# Editing an antibody Fv against a Paenibacillaceae N-acetyltransferase

A lone phenylalanine, set on a strand, stands out in this largely acidic site on a Paenibacillaceae N-acetyltransferase. All structures and outcomes here are model predictions, not measurements.

Target: MEIIRVTTDEQLKECLSVRKEVFVDEQNVPLELEIDELDASHQSGHHFLIREGGKAIAAARWKPYEENRAKLQRIAVLKSSRGTGLGSVLVQAMEAQAKELGYTGAVLDAQCQAEPFYKKIGYETIPGEPFDDAGILHVRMVKPL

Starting Fv: VH: QVQLQESGPGLVKPSETLSLTCTVSGFDVTERAVHWVRQAPGKGLEWLGVIYNGEYKYYNTPFTSRLTISVDTSKNQFSLKLSSVTAADTAVYYCARSPHKIFDHWGQGTLVTVSS VL: EIVLTQSPDFQSVTPKEKVTITCRASQSVFMDLHWYQQKPDQSPKLLIKHAKTLESGIPSRFSGSGSGTDFTLTINSLEAEDAATYYCQQSFKYRLTFGQGTKLEIK

Structure prediction before any mutation:
């Protein structure tokens, strides 16, 4: 298993392939809502990739956000590779990079069914009602770094 | 520096297609989002749609059947076409650049009047 | 769709006064709310991003506050050139929306 801080556009293409399979094909998110400016090149965002046996199996990214937080986004694990801890590996890798760069917290918008997973790795849900994003209910969660 | 400039006809007849061009400089059109926003006389701002990374498009719901946004990367030009216009489409039309969906640079705007 | 409702629609103001404009979102936008100034016959100009961060080159008499659904733009000693229409805009959802505007006039 190889955990990669993305530094090439070829690695970014692998990230986008994983995300398209998970969000577009599986979850029916429209492609034009899945892709944005942070996907234009490997330098446009902070992308992470996991490979196993040379095959891309998980991807995520983060961006700077308000209050000196890293906003974690687009956390995707291929269906065949779920239940093996890859989600936590991606999150911890992004947190480590953000901390190296001087960020003091992390924020994410978790699908409600994933809230227990993020709680186990130290995230807390902020007060407020769940909100809809692309037809799926989410909660905002934060963690100090 | 970053500049955006709208151009097109000032007058369009009802039922015809409104066509505008936004000529840009100072940024790579394949790495930024360009949005179209309009403002009817005496009214507020209305977001129309966006093109991301020179390719990906998302339109505001009321306009999905009538609006086309495109880019010619060799000319650094964005285009807007709005079909089947009525008097309600009379407005000043802006193109705007958006890092992270915040409009930090706007064109001057161009008035389009829909009238017989 | 996230509806942004500004208050007041219009306000006649005296120079040197403190002026407060509010923006209420129909659902939480967290900190993803931005403020613009538009003078007559001009394009909008970004004032404040992410509820409270002043854009470079904007005078310090402008400030923003709030989070979630309730946001405030404050002008702490109005100057004559501040006569304009002010808009809030949310970027939390892909379908971007603006408030209806608040027009400030001098005197």
């Amino acid at each position: 298993m190889e955990i990669i801080r993305v530094t090439t556009d070829e690695q970014l293409k692998e990230c986008l392939s994983v995300r398209k399979e998970v969000f577009v094909d599986e979850q029916n998110v429209p492609l034009e809502l899945e892709i944005d400016e942070l996907d234009a090149s490997h330098q446009s965002g902070h992308h992470f990739l996991i490979r196993e046996g040379g095959k891309a199996i998980a991807a995520a990214r983060w961006k700077p956000y308000e209050e000196n937080r890293a906003k974690l986004q687009r956390i995707a694990v291929l269906k065949s590779s779920r239940g093996t801890g890859l989600g936590s590996v991606l999150v911890q890798a992004m947190e480590a990079q953000a901390k190296e760069l001087g960020y003091t917290g992390a924020v994410l918008d978790a699908q409600c069914q994933a809230e227990p997973f993020y709680k186990k790795i130290g995230y807390e849900t902020i007060p407020g009602e769940p909100f809809d994003d692309a037809g799926i209910l989410h909660v905002r969660m934060v963690k100090p770094l | 520096q970053v500049q955006l400039q709208e151009s097109g006809p000032g007058l369009v007849k009802p039922s015809e297609t409104l066509s505008l061009t936004c000529t840009v400089s100072g940024f790579d059109v394949t790495e930024r989002a360009v949005h179209w926003v309009r403002q009817a006389p005496g009214k507020g701002l209305e977001w129309l749609g966006v093109i991301y990374n020179g390719e990906y498009k998302y339109y505001n719901t009321p306009f999905t059947s009538r609006l086309t946004i495109s880019v010619d990367t060799s000319k650094n030009q964005f285009s807007l076409k709005l079909s089947s216009v009525t008097a309600a489409d009379t407005a000043v039309y802006y193109c705007a650049r958006s890092p992270h969906k915040i409009f930090d640079h706007w064109g001057q705007g161009t008035l389009v009047t829909v009238s017989s | 769709e996230i509806v942004l409702t500004q208050s007041p629609d219009f306000q006649s103001v005296t120079p040197k006064e403190k002026v407060t404009i509010t923006c209420r979102a129909s659902q939480s936008v967290f900190m993803d709310l931005h403020w613009y100034q538009q003078k007559p016959d001009q394009s909008p100009k970004l004032l404040i991003k992410h509820a409270k961060t002043l854009e470079s080159g904007i005078p310090s008499r402008f400030s923003g506050s709030g989070s979630g659904t309730d946001f405030t733009l404050t002008i702490n000693s109005l100057e004559a050139e501040d006569a304009a229409t002010y808009y809030c805009q949310q970027s939390f959802k892909y379908r971007l929306t603006f408030g209806q505007g608040t027009k400030l006039e001098i005197k």

Numbering is sequential along each chain and follows no antibody scheme. Binder residues carry VH or VL, and unprefixed residues belong to the target. Each step edits the reference, the best design so far, beginning with the starting Fv.

## Step 1: VH Lys57Thr + VH Tyr58Ser

In CDR-H2, VH Lys57 grazes Glu32, and VH Tyr58 rests against Glu32 and Leu33. Under these edits, the predicted interface becomes weaker. The threonine still grazes Glu32, the serine holds no steady contact, and VH Glu31 leaves Ala40. Lost ring packing is a plausible cause, though not isolated.

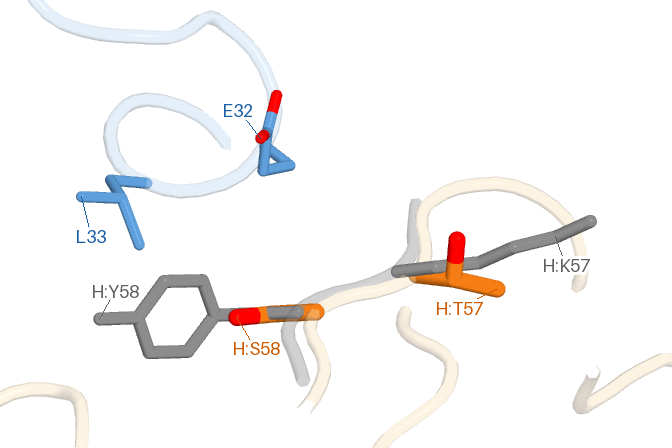
VH Lys57Thr + VH Tyr58Ser near Glu32 and Leu33, with old side chains gray, new ones orange and target residues blue. Here and below, any dashes link polar atoms that lie close in one sampled model; a bond that most other predictions lack is treated as absent in the text.

## Step 2: VL Tyr94His

VL Tyr94 in CDR-L3 lies against Leu33 and hydrogen-bonds to its backbone. Introduce histidine and the result is a large improvement in predicted binding. It keeps the packing but bonds to Asp133 instead, suggesting that the carboxylate is a better partner. This variant becomes the reference.

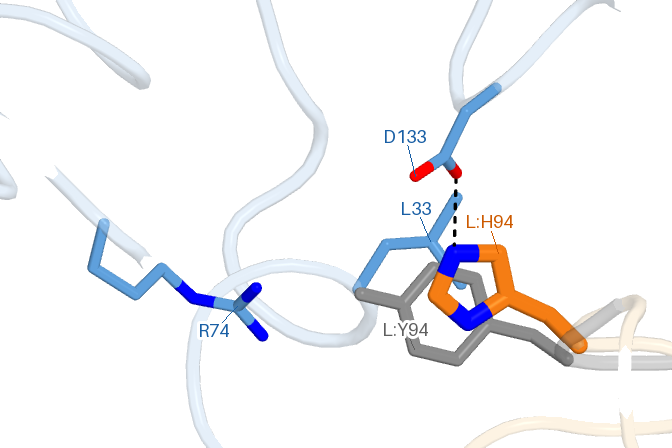
VL Tyr94His with Leu33, Arg74 and Asp133.

## Step 3: VH Tyr58Met + VL Lys93Phe

VH Tyr58 covers Glu32 and Leu33, while VL Lys93 in CDR-L3 bonds to the Asp132 backbone. Given these edits, the variant is expected to roughly equal the reference, which stays. Methionine keeps Leu33, phenylalanine only brushes Asp132, and VL Phe30 gains Ile126. New packing may offset the losses.

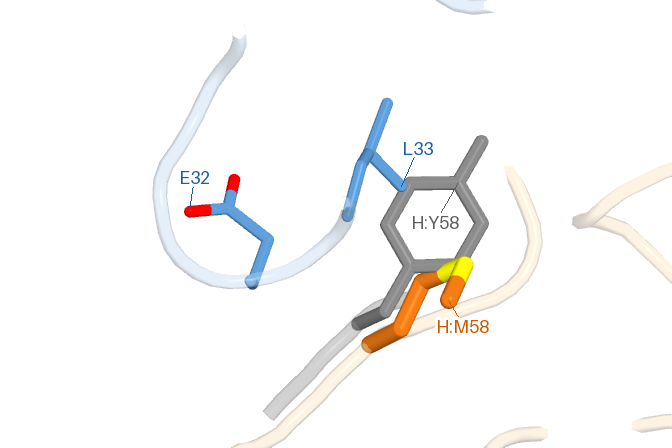
VH Tyr58Met beside Glu32 and Leu33.

## Step 4: VL Phe92Tyr

VL Phe92 in CDR-L3 sits against Phe131. If it were tyrosine, predicted binding would be severely compromised. The ring keeps Phe131 and adds a hydrogen bond to Asp109, but VL His94 loses Asp133. Accommodating the hydroxyl may shift the loop at the expense of a more valuable bond.

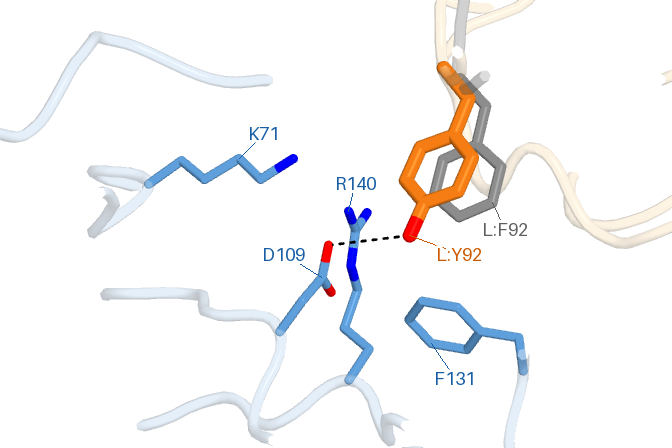
VL Phe92Tyr among Lys71, Asp109, Phe131 and Arg140.

## Step 5: VH Tyr52Phe + VH Tyr58Ser

In CDR-H2, VH Tyr52 meets Asp36, and VH Tyr58 meets Glu32 and Leu33. Under this pair, the modelled interface weakens. Phenylalanine spreads over Ile35, Asp36, Glu37 and Ala40, but serine hardly reaches its partners, and VH Asn53 loses Asp36 and Ala40. The serine, shared with step 1, is a suspect.

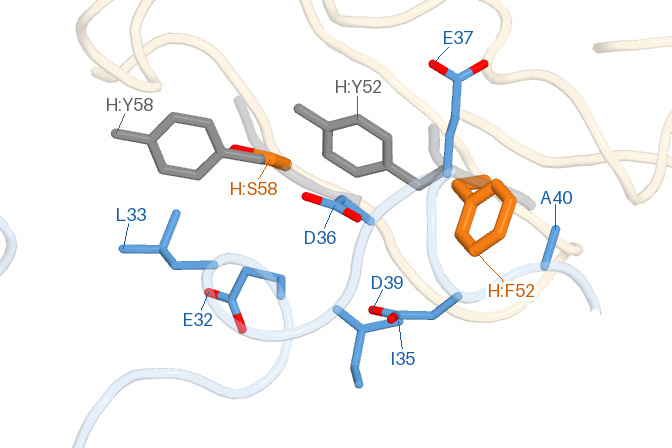
VH Tyr52Phe + VH Tyr58Ser with Glu32, Leu33, Ile35, Asp36, Glu37 and Ala40.

## Step 6: VH Tyr52Trp + VH Pro99Glu

VH Tyr52 leans on Asp36, and VH Pro99 in CDR-H3 skims Glu37. Introduce both edits and computed binding declines. Tryptophan contacts Glu32, Ile35 and Asp36 and bonds to the Ile35 backbone, while glutamate still skims Glu37. These richer contacts do not explain the decline.

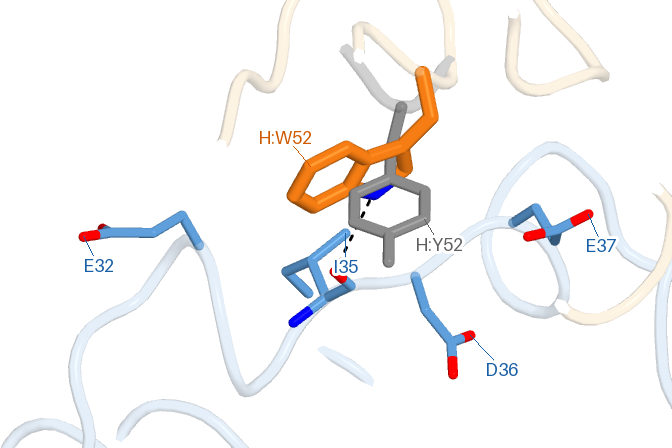
VH Tyr52Trp with Glu32, Ile35, Asp36 and Glu37.

## Step 7: VH Glu31Lys + VH Ala33Ser

In CDR-H1, VH Glu31 rests on Ala40 and VH Ala33 just reaches Glu37. Given these edits, binding is expected to stay about level, and neither is kept. Lysine touches Ala40 and Ser41, and serine remains marginal. The new positive charge forms no salt bridge, perhaps limiting its effect.

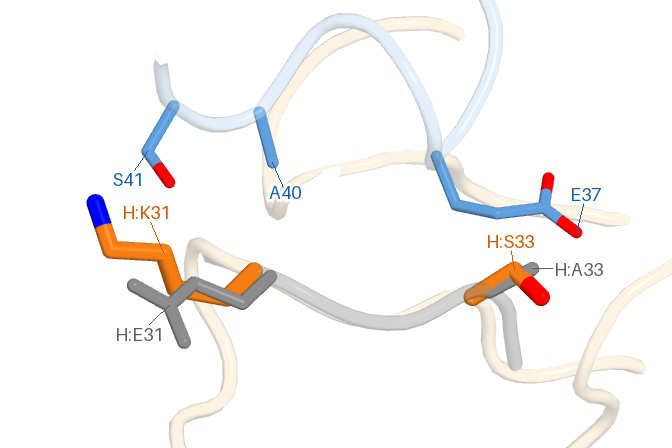
VH Glu31Lys + VH Ala33Ser near Glu37, Ala40 and Ser41.

## Step 8: VH Ala33Tyr

VH Ala33 makes only glancing contact with Glu37. If tyrosine replaced it, modelled binding would suffer greatly. The ring presses on Glu37 and Ala40, while VH Glu31 loses Ala40 and VH Asn53 loses its Asp36 backbone bond. The added bulk probably displaces its neighbours.

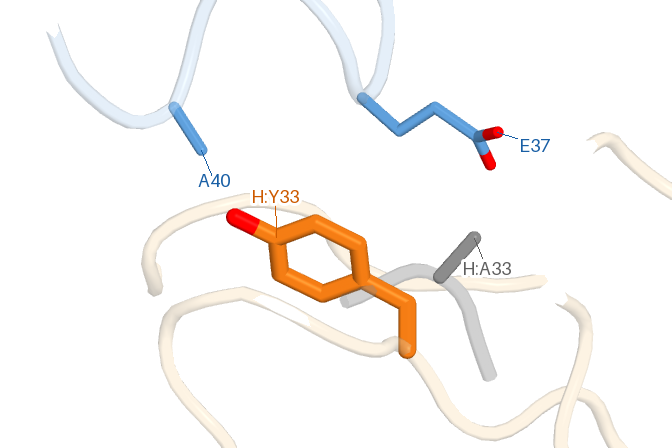
VH Ala33Tyr beside Glu37 and Ala40.

## Step 9: VH Tyr52Leu + VH Ser98Asn

VH Tyr52 contacts Asp36, and VH Ser98 in CDR-H3 grazes Glu37. Under these edits, the predicted interface becomes much weaker. The Fv cannot be placed reliably, so contacts offer no explanation and neither edit can be singled out.

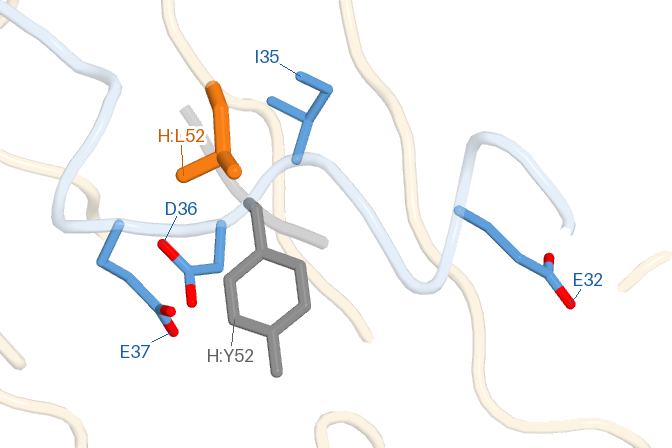
VH Tyr52Leu with Glu32, Ile35, Asp36 and Glu37.

## Step 10: VH Tyr52Trp + VL Phe92Arg

VH Tyr52 lies on Asp36, and VL Phe92 on Phe131. Introduce this pair and what follows is a steep decline in predicted binding. No dependable bound arrangement emerges. Removing the aromatic partner of Phe131 may contribute, but so may the tryptophan.

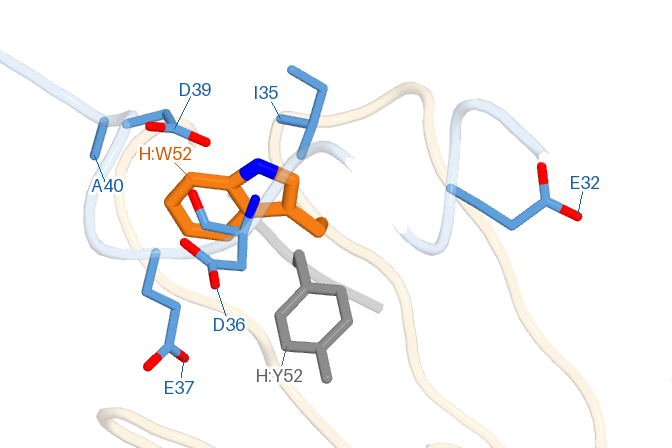
VH Tyr52Trp among Glu32, Ile35, Asp36, Glu37, Asp39 and Ala40.

## Step 11: VL Met31Tyr + VL His94Tyr

VL Met31 in CDR-L1 touches Glu66, while VL His94 holds Leu33 and Asp133. Given two tyrosines, the variant is expected to fall far short of the reference. VL Tyr31 adds packing and a hydrogen bond with Glu67, while VL Tyr94 trades Asp133 for the Leu33 backbone. Reversing step 2 is the likely cost.

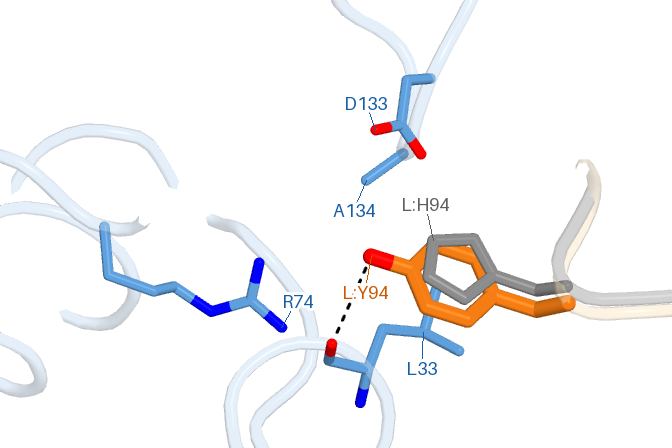
VL His94Tyr with Leu33, Arg74, Asp133 and Ala134.

## Step 12: VL Asp32Phe

VL Asp32 in CDR-L1 packs against Tyr65 and hydrogen-bonds to it. If it were phenylalanine, computed binding would be badly compromised. The variant's placement is uncertain, but a bulky ring cannot make that side-chain bond and may not fit.

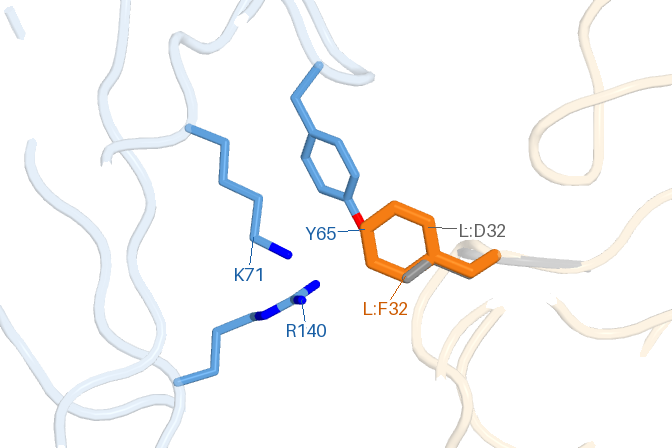
VL Asp32Phe, laid onto the reference's pose, with Tyr65, Lys71 and Arg140.

## Step 13: VH Asp104Ala + VL Phe92Ile

VH Asp104 in CDR-H3 has no stable target contact, while VL Phe92 meets Phe131. Under these edits, the modelled interface weakens sharply. Isoleucine loses Phe131 and only brushes Asp109 and Arg140. Lost aromatic packing seems likely to matter, although the alanine, also out of contact, could alter its loop.

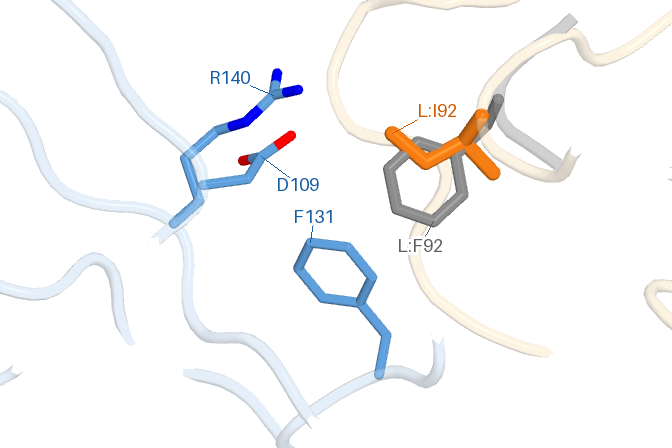
VL Phe92Ile with Asp109, Phe131 and Arg140.

## Step 14: VH Asn53Leu + VH Lys101Gly

VH Asn53 in CDR-H2 bonds to the Asp36 backbone and touches Ala40; VH Lys101 in CDR-H3 skims Glu37. Introduce both edits and predicted binding drops steeply. Leucine contacts Ile35, Asp36, Asp39 and Ala40 without the bond, and glycine holds nothing. VL His94 loses Asp133 and VH Glu31 loses Ala40. Extra packing apparently cannot repay these losses.

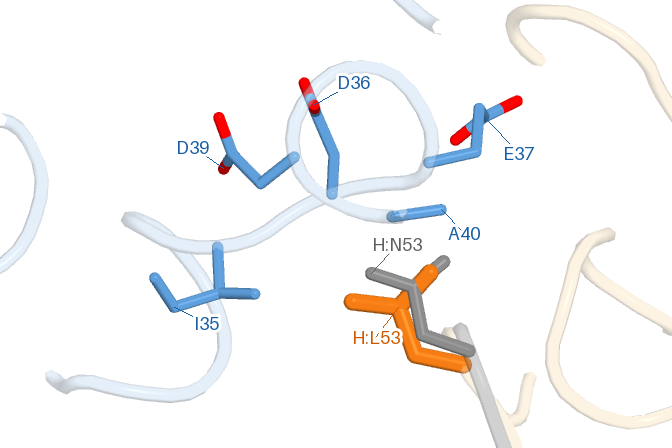
VH Asn53Leu among Ile35, Asp36, Glu37, Asp39 and Ala40.

## Step 15: VH Thr30Ile

VH Thr30 in CDR-H1 scarcely reaches Ala40. Given isoleucine, the variant is expected to roughly match the reference, which stays. The side chain remains peripheral, which may explain the tolerance. Contacts gained elsewhere, including a salt bridge from VL Lys52 to Glu67, bring no clear benefit.

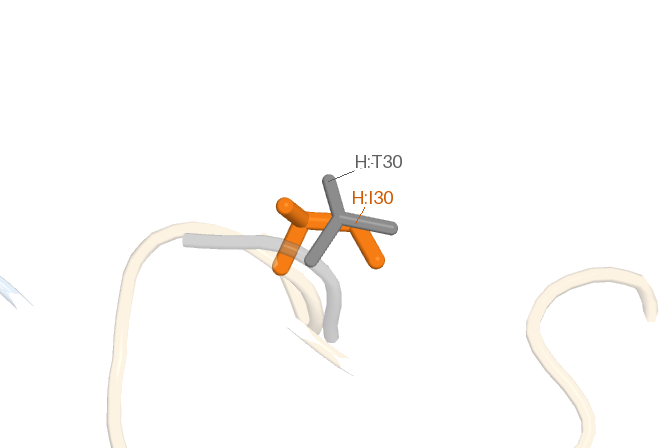
VH Thr30Ile, with no target residue near enough to draw.

## Step 16: VH Tyr58Phe + VH Lys101Asp

VH Tyr58 covers Glu32 and Leu33, and VH Lys101 grazes Glu37. If both edits were made, predicted binding would be heavily compromised. Phenylalanine keeps only Leu33, aspartate finds no steady partner, and VL His94 loses Asp133. As in step 14, removing a positive charge near this acidic surface may hurt, though neither step isolates it.

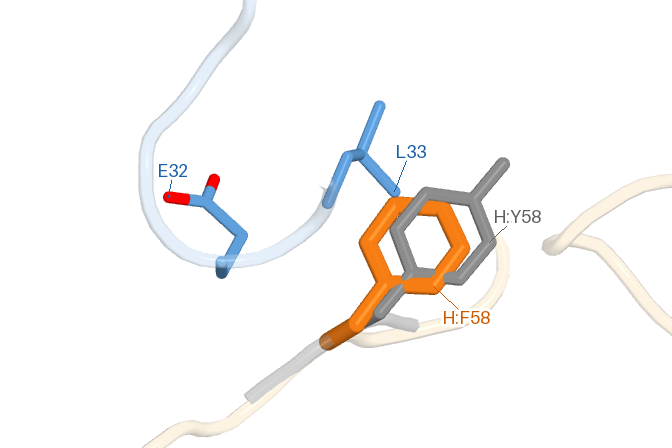
VH Tyr58Phe beside Glu32 and Leu33.

## Step 17: VH Glu31Lys + VH Pro99Glu

VH Glu31 rests on Ala40, and VH Pro99 skims Glu37. Under this pair, the predicted interface becomes stronger, and the variant becomes the reference. Both positions keep their contacts, while VH His100 gains Lys63 and VL Lys52 packs and forms a salt bridge with Glu67. A subtle repositioning is possible. Neither edit earns sole credit, since each appears earlier in a pair that brings no gain.

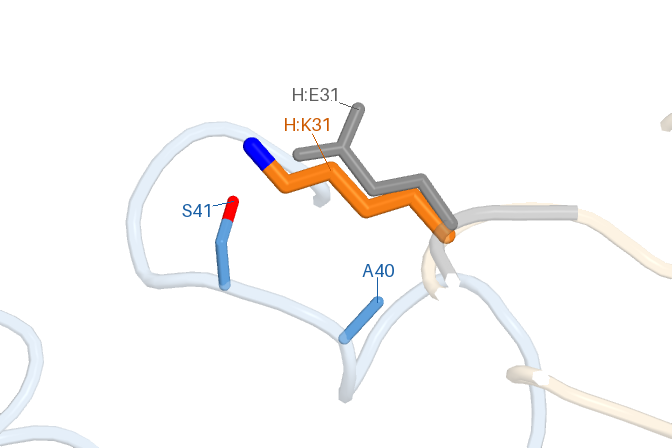
VH Glu31Lys beside Ala40 and Ser41.

## The resulting design

The best design carries VH Glu31Lys + VH Pro99Glu + VL Tyr94His. It is predicted to bind far better than the start, with a confidently modelled interface.

Final Fv: VH: QVQLQESGPGLVKPSETLSLTCTVSGFDVTKRAVHWVRQAPGKGLEWLGVIYNGEYKYYNTPFTSRLTISVDTSKNQFSLKLSSVTAADTAVYYCARSEHKIFDHWGQGTLVTVSS VL: EIVLTQSPDFQSVTPKEKVTITCRASQSVFMDLHWYQQKPDQSPKLLIKHAKTLESGIPSRFSGSGSGTDFTLTINSLEAEDAATYYCQQSFKHRLTFGQGTKLEIK

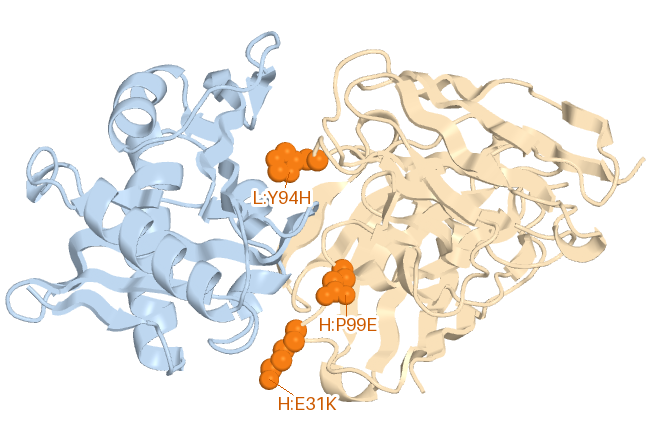
The final complex, with the target pale blue, the binder pale orange and side chains differing from the start as orange spheres.

## What this target wants

Along the target's strands, the predictions favor histidine at VL 94 for Asp133, phenylalanine at VL 92 for Phe131, and a small acidic residue at VL 32 for Tyr65 and Arg140. Single edits support all three.

On the helical side, paired edits suggest keeping tyrosine at VH 52, asparagine at VH 53 for the Asp36 backbone, a side chain at VH 58 large enough to cover Leu33, and lysine at VH 101. VH Lys31 and VH Glu99 are favored together.

The predictions disfavor bulky rings at VH 33 or VL 32, and every variant that loses the bond from VL His94 to Asp133 fares far worse. They favor preserving well-placed hydrogen bonds over simply adding contacts.